Design review of a minibinder against TsaE

The binder covers a largely hydrophobic surface where a helix lies beside several strands, with charged residues around the rim. This surface belongs to TsaE, a tRNA threonylcarbamoyladenosine biosynthesis protein from Candidatus Ratteibacteria.

Target sequence: MEKRALILISKSPGETKRLGKKIGKLLLPGDTVALIGELGTGKTVFSKGIAQGLGIKRNLVRSPSFVLVKEYSGKIPLFHFDLYRLKRAEELNTLGYEEYFSGKGVVIIEWAEKAKNFLPEEYLKIELSFINENERKISLTVKGEDLKKRGILCQ

Starting binder, 66 residues: QSNAEIGRRFRAVINTPEFKRFAKRQGISVEDVREVVDEFVSSDSRMAALLAQLFLTHIVIKFENQ

Backbone model:
Amino acid sequence: MEKRALILISKSPGETKRLGKKIGKLLLPGDTVALIGELGTGKTVFSKGIAQGLGIKRNLVRSPSFVLVKEYSGKIPLFHFDLYRLKRAEELNTLGYEEYFSGKGVVIIEWAEKAKNFLPEEYLKIELSFINENERKISLTVKGEDLKKRGILCQ
Amino acid sequence: QSNAEIGRRFRAVINTPEFKRFAKRQGISVEDVREVVDEFVSSDSRMAALLAQLFLTHIVIKFENQ
């Protein structure tokens, strides 16, 4: 029933960024990546990698901590959310967040657990956690909003 | 280009005796890897196909670096 989880070990920020780049090269408009992990596990490094894989200049990508979302132009536009400072999920409504999920670009969401109800039906979930000072565990899973309920409805 | 073409390239690697020996040493079922290729080629979920492709790329790189 559940999709396979891919678990990788990253031994450096460079490896984390390279994995992000590989994923970025495979993403298409309409795809969403949800990044979850404690502060310092490498969510922003991963996001920079994804942006690089999409062809966006790496020096331009910074976490949009105060403004919640930043837009980057390119062959495939990138919409980068950072929900660290989000106090209430309803703040996303005032941004007109639905527009970003219209299929025109790739969406990256750091601290995505703060707005689970706002995520699309299907997305790539990436969890980063510490193993030790230099190593990170990176778990990749495809998530659906409610696969059991969809199956029940089709029965 | 197409997932079917990319899938044929993965199958060409995993069906070699060399890969089968590598998989045995690693405790990896070649049949399980073939199922991931099938999922990559035939899945109607784009995200599931992307995850399958990431897995296959990772294991082939490990094989080639042995």
């Amino acid at each position: 029933m559940e999709k396979r989880a891919l678990i990788l070990i990253s031994k450096s920020p460079g490896e984390t960024k390279r994995l992000g780049k590989k994923i970025g090269k495979l993403l298409l408009p309409g795809d969403t990546v949800a990044l979850i992990g404690e502060l310092g596990t490498g969510k922003t490094v991963f996001s920079k990698g994804i942006a690089q894989g999409l062809g966006i200049k790496r020096n331009l990508v910074r976490s949009p901590s105060f403004v919640l979302v930043k837009e980057y132009s390119g062959k495939i536009p990138l919409f980068h959310f950072d929900l660290y400072r989000l106090k209430r999920a309803e703040e996303l409504n005032t941004l007109g967040y639905e527009e970003y999920f219209s299929g025109k670009g790739v969406v990256i969401i750091e601290w995505a657990e703060k707005a689970k109800n706002f995520l699309p039906e299907e997305y790539l979930k990436i969890e980063l956690s510490f193993i030790n000072e230099n190593e990170r565990k990176i778990s990749l899973t495809v998530k659906g909003e409610d696969l059991k309920k969809r199956g029940i409805l089709c029965q | 280009q197409s997932n079917a073409e990319i899938g044929r390239r993965f199958r060409a690697v995993i069906n070699t005796p060399e890969f089968k020996r590598f998989a045995k040493r690693q405790g990896i079922s070649v049949e399980d890897v073939r199922e991931v290729v099938d999922e990559f080629v035939s899945s109607d979920s784009r995200m599931a196909a992307l995850l399958a492709q990431l897995f296959l790329t990772h294991i082939v790189i490990k094989f080639e670096n042995q």

The binder's fourth helix makes most of the contacts, reaching from target Asp31 past Leu26 and Ile23 to Leu8. Nothing here has been assayed; all structures and effects on binding are computed. Each variant is built on and compared with the template, the best design so far.

For L54I, the model predicts greatly improved binding. In the middle of the fourth helix, Leu54 touches target Ile23 and Leu26; isoleucine keeps Ile23 and trades Leu26 for Leu140. Branching nearer the backbone may fit better between the target's helix and strand. Binder Ile61 also gains target Lys22, while binder Val36 leaves target Arg4. This variant becomes the template.

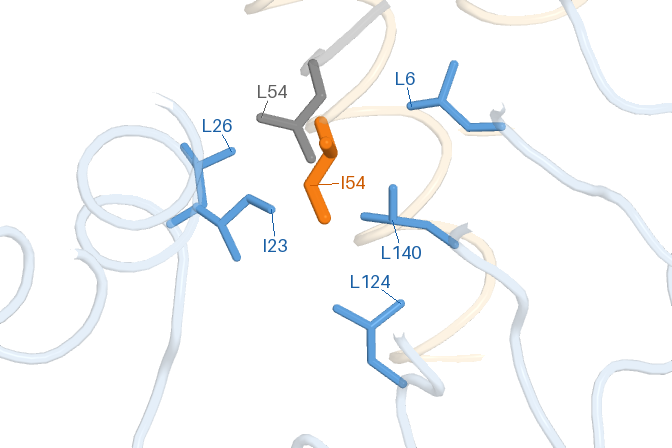
L54I, with the old side chain gray, the new one orange, and target residues including Ile23, Leu26 and Leu140 blue. The close-ups each come from a single predicted structure, whose polar contacts are dashed; a bond that most other predictions lack is treated as absent in the text.

As a result of E39T+Q53Y, predicted affinity decreases sharply. Threonine in the third helix gives up the salt bridge to target Arg4, while tyrosine, like glutamine before it, rests against target Leu26. The recently gained contacts with target Leu140 and Lys22 disappear. Either mutation could be responsible.

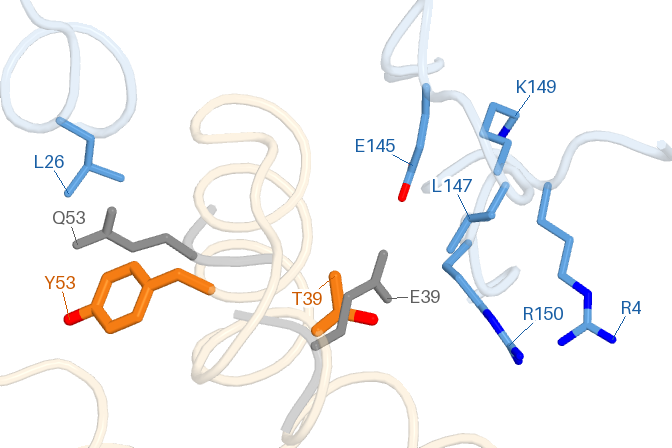
E39T+Q53Y with target Arg4 and Leu26.

Versus the template, I54F is predicted to bind far worse. Phenylalanine keeps target Ile23 and Leu140 and adds Leu8, Leu19 and Lys22. However, binder Arg46 loses its hydrogen bond to the backbone of target Leu26, and binder Ile61 leaves Lys22. The ring may be too bulky to let the rest of the helix settle.

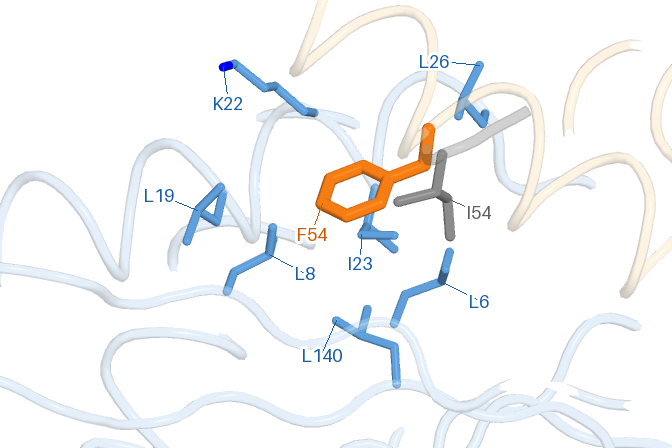
I54F among target Leu8, Leu19, Lys22, Ile23 and Leu140.

With Q53F in place, the binder is expected to bind far worse. Gln53 lies against target Leu26, but the variant cannot be placed reliably on the target, so there are no new contacts to explain the loss.

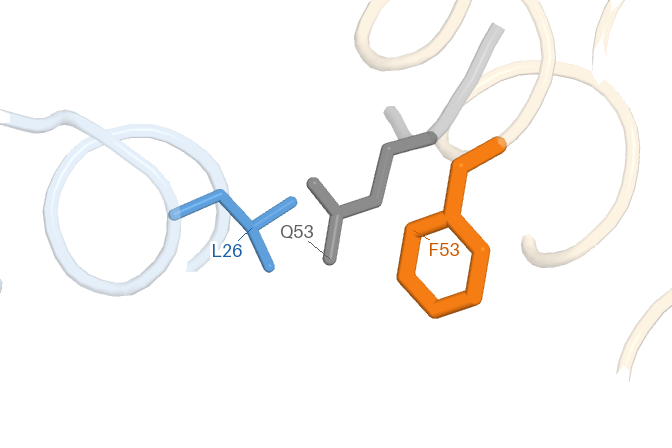
Q53F beside target Leu26.

For E39Y+S45G, we'd expect binding about on par with the template's. Tyrosine exchanges the salt bridge to target Arg4 for contact with Leu147 and Ile152. Glycine, in the loop before the fourth helix, drops the hydrogen bond to target Glu122. The new packing may offset these losses, or both polar links may matter little. The template stays.

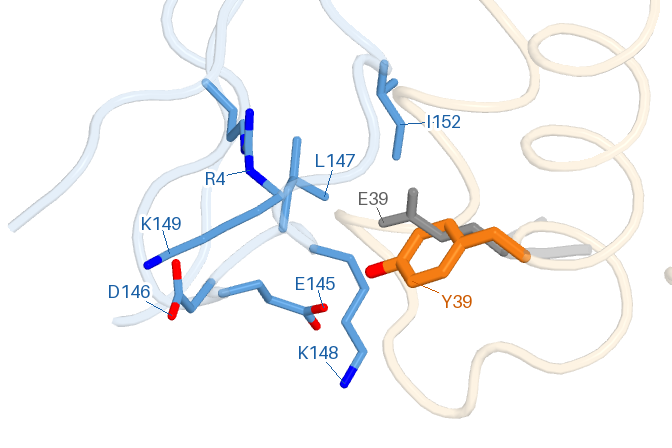
E39Y with target Arg4, Leu147 and Ile152.

When it comes to E39D, predicted binding stays about where it was. The shorter acid still pairs with target Arg4, suggesting that side-chain length is not critical here. The mutation is not carried forward.

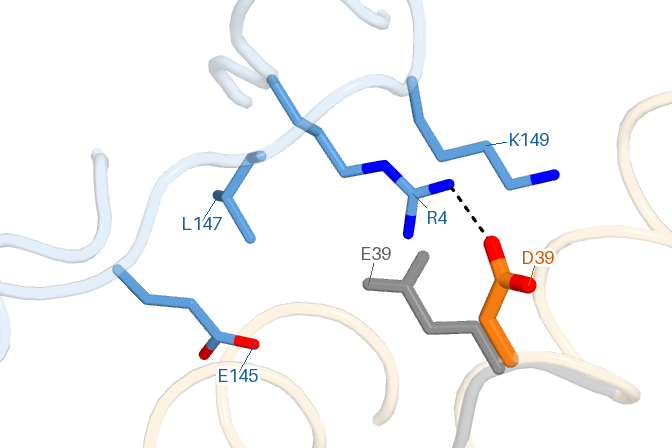
E39D with target Arg4, Glu145, Leu147 and Lys149.

Model output for Q53N shows severely impaired binding. Asparagine keeps the amide and the contact with target Leu26, but is one carbon shorter. Binder Met47 loses target Leu124, a modest change that hardly explains so large a drop.

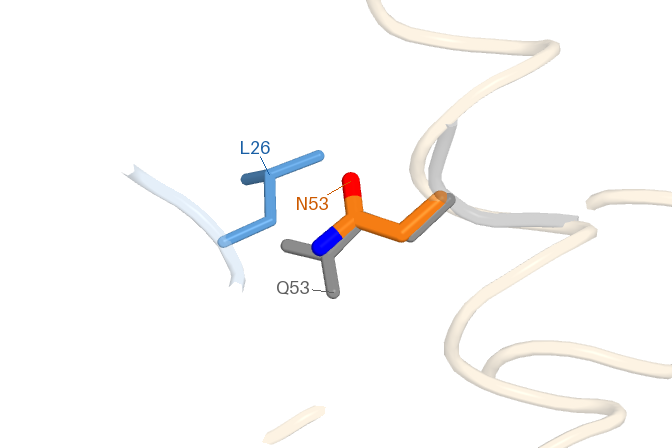
Q53N beside target Leu26.

As a result of L51D, computed affinity falls steeply. Leu51 covers target Arg4, Leu6, Leu140, Thr141 and Val142, whereas aspartate retains only Val142. The binder shifts, and its Met47 and Ile54 lose target Leu124 and Leu140, respectively. A charge is probably costly to bury against these mostly nonpolar strands.

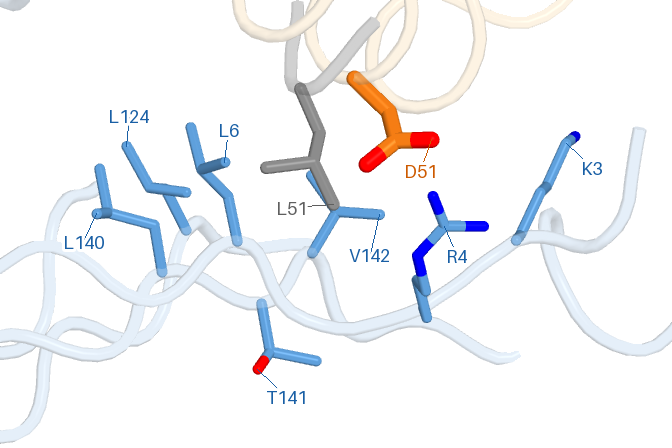
L51D with target Leu6, Leu140, Thr141 and Val142.

Against the template, A48I+I54F binds worse in the model. Ala48 only grazes target Val142, while isoleucine meets both Val142 and Leu147. Phe54 again spreads to target Leu8, Leu19 and Lys22, and binder Ile61 again loses Lys22. The drop is milder than with I54F alone, so Ile48 may compensate in part.

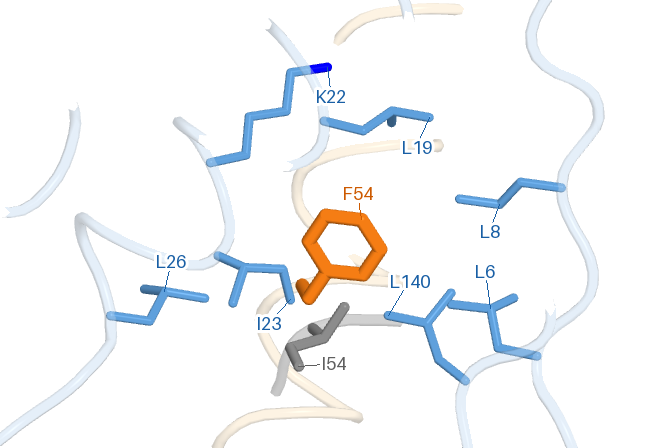
I54F among target Leu6, Leu8, Leu19, Lys22, Ile23 and Leu140.

With E35Q+I54L in place, weaker binding is predicted. Glu35 has no stable partner, and glutamine there reaches target Lys149. Restoring leucine at 54 swaps target Leu140 back for Leu26, and the Arg46 backbone hydrogen bond and Ile61 contact made by the binder are lost. Given the L54I result, the reversion is the likelier cause.

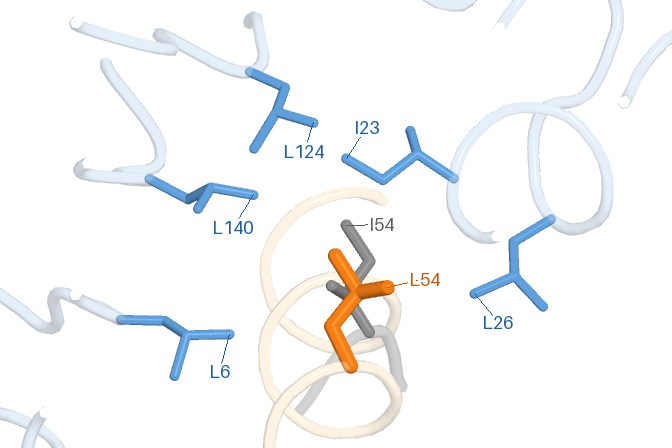
I54L with target Ile23, Leu26 and Leu140.

For F55Y+I61D, we'd expect stronger binding than the template's. Tyrosine keeps an aromatic ring on target Leu6 but lets go of Ile152. Near the end of the fourth helix, aspartate turns a nonpolar contact with target Lys22 into a salt bridge. That charge pairing is a plausible source of the gain, although neither mutation is tested alone. Both enter the template.

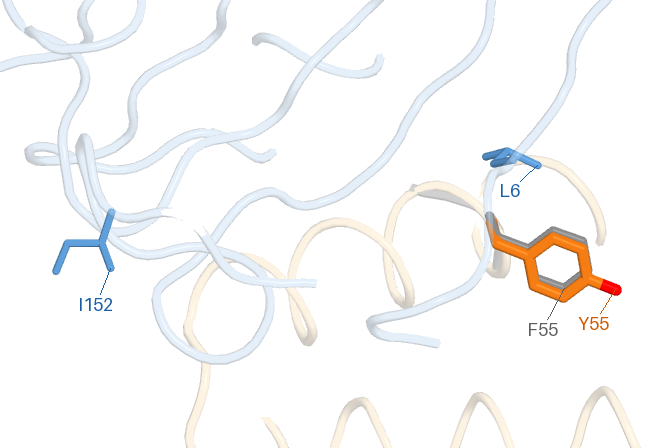
F55Y with target Leu6 and Ile152.

As for H58Q, modelled binding gets worse. Glutamine retains histidine's contact with target Leu8 and adds a hydrogen bond to Lys22. Yet the binder moves, separating its Met47 from target Asp31 and its Ile54 from target Leu140. The new contacts apparently do not repay those losses.

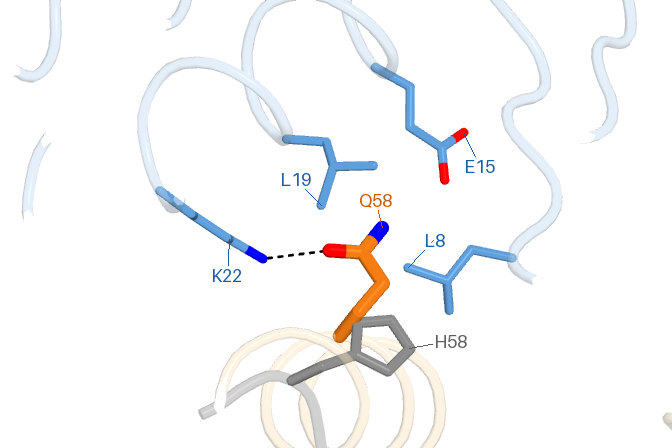
H58Q with target Leu8, Glu15, Leu19 and Lys22.

For A48N+L51H, the model gives essentially unaltered binding. Asparagine, like alanine, only brushes target Val142. Histidine loses target Leu6 but preserves leucine's contacts with Leu140, Thr141 and Val142, and hydrogen-bonds to the Leu140 backbone. Position 51 seems to accept polarity if the side chain still covers the strand and finds a partner. The template is unchanged.

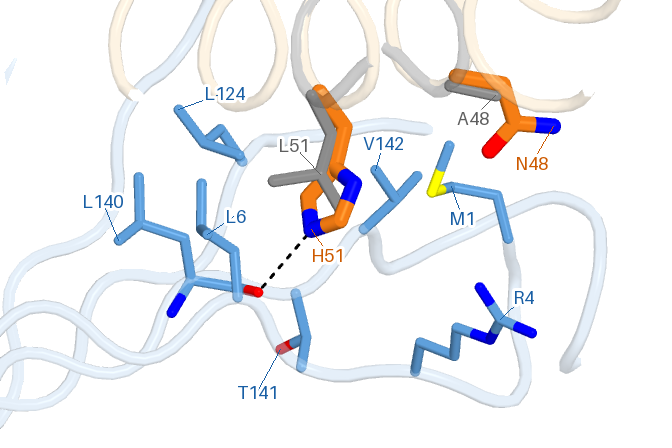
A48N+L51H with target Leu6, Leu140, Thr141 and Val142.

As a result of E39A+I54T, predicted affinity increases. Glu39 has no lasting target contact in this template, and neither does alanine. Threonine, branched like isoleucine but smaller, holds target Ile23 and releases Leu140. The binder shifts, bringing its Leu50 and Leu51 onto target Leu124 and its Tyr55 onto target Leu8, while hydrogen bonds to target Glu122 and Leu26 are lost. The smaller residue at 54 may permit this seating, but its effect is not isolated. Both mutations are carried forward.

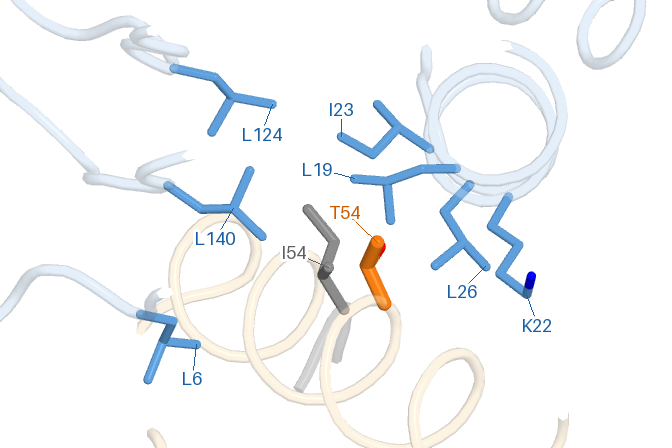
I54T with target Ile23, Leu124 and Leu140.

Versus this template, A52V+Q53I is predicted to bind worse. Ala52 skims target Leu6, whereas valine meets Met1; isoleucine keeps glutamine's contact with target Leu26. Binder Met47 loses target Asp31, and binder Lys62 loses its hydrogen bond to the backbone of target Ile9. Earlier results make position 53 the suspect, without clearing Val52.

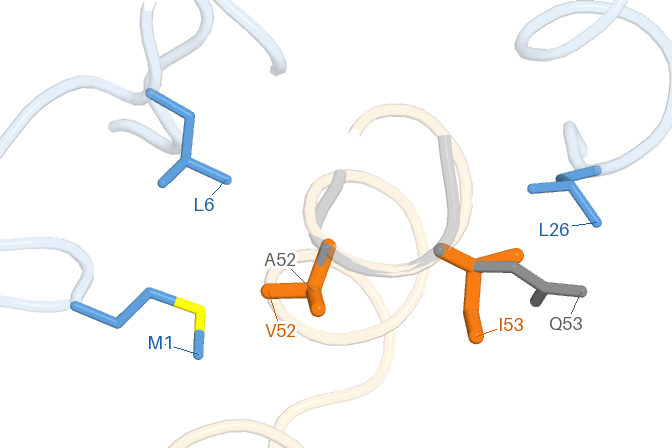
A52V+Q53I with target Met1, Leu6 and Leu26.

With T54H in place, binding is expected to be much weaker. Threonine sits against target Ile23, while the histidine variant has no dependable modelled position. As with phenylalanine, a ring may crowd this site.

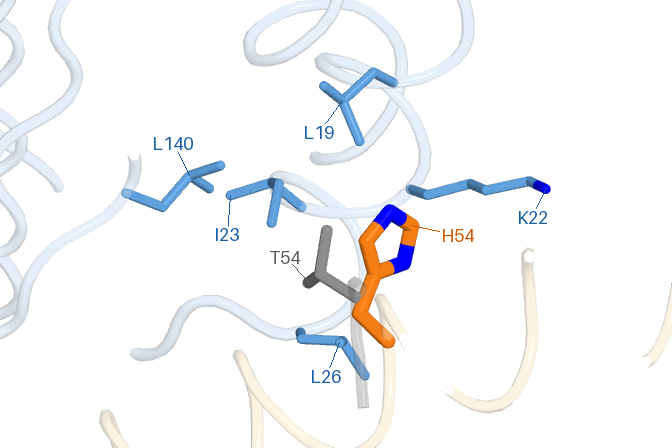
T54H with target Leu19, Lys22, Ile23 and Leu26.

For L51R+H58K, we'd expect binding far weaker than the template's. Leu51 lies on target Leu124, Leu140, Thr141 and Val142. His58 now touches target Leu8 and Leu19 and hydrogen-bonds to Glu15 and Lys22. The variant's placement is uncertain, so its contacts cannot be read, but a long, positively charged side chain could disrupt either site.

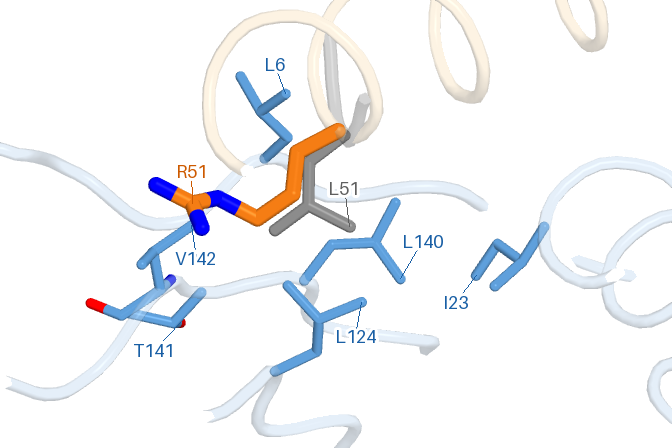
L51R, laid onto the template's pose, with target Leu124, Leu140, Thr141 and Val142.

When it comes to Y55R, predicted binding gets much worse. Tyrosine spans target Leu6 and Leu8; arginine keeps Leu6 and hydrogen-bonds to the backbone of target Arg4 and Ala5. The binder moves, and its Leu50 and Leu51 leave target Leu124. Extra hydrogen bonds appear to be a poor exchange for this hydrophobic packing.

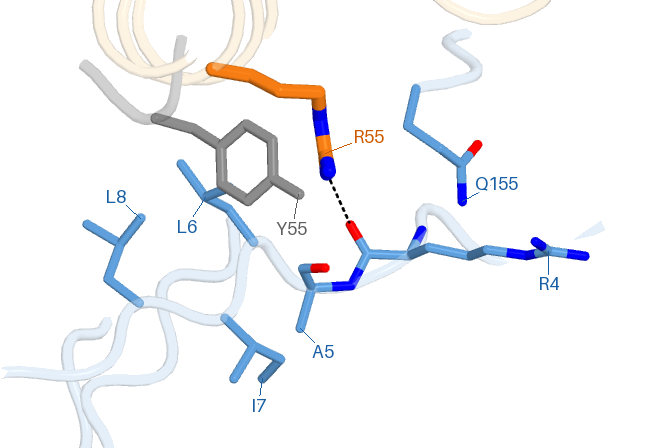
Y55R with target Arg4, Ala5, Leu6 and Leu8.

The best design overall carries E39A+L54T+F55Y+I61D relative to the start. It is predicted to bind far better, and its interface is modelled with confidence.

Final binder sequence: QSNAEIGRRFRAVINTPEFKRFAKRQGISVEDVREVVDAFVSSDSRMAALLAQTYLTHIVDKFENQ

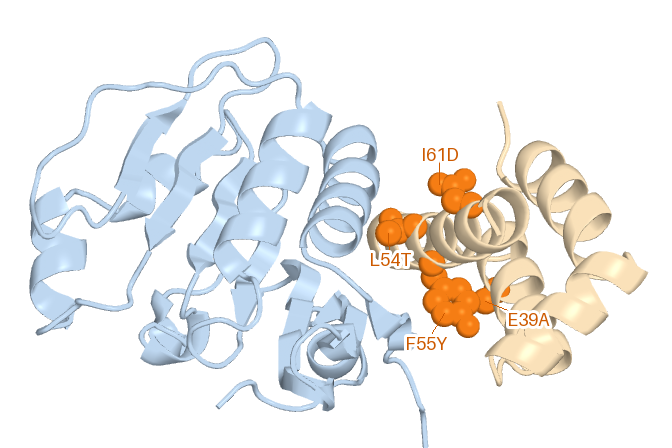
The final complex, with the target pale blue, the binder pale orange, and side chains that differ from the start as orange spheres.

The predictions favor a helix with a hydrophobic center and complementary charges at its ends. Binder Met47, Leu50 and Leu51 cover the patch around target Leu124 and Val142, and an aromatic residue at 55 covers target Leu6 and Leu8. At one end, binder Arg46 pairs with target Asp31. At the other, binder Asp61 and Lys62 pair with target Lys22 and Glu15, and binder His58 hydrogen-bonds to both. Positions 46, 47, 50 and 62 are never varied, so their roles rest on contacts alone. The salt bridge from position 39 appears dispensable.

The model also favors a compact, beta-branched residue at binder position 54, threonine or isoleucine, along with histidine at 58 and glutamine at 53, though the contacts leave that last preference unexplained. Position 51 takes leucine and tolerates histidine. The predictions argue against rings at 54, charges at 51 and arginine at 55, and against adding local contacts at the expense of packing along the rest of the helix.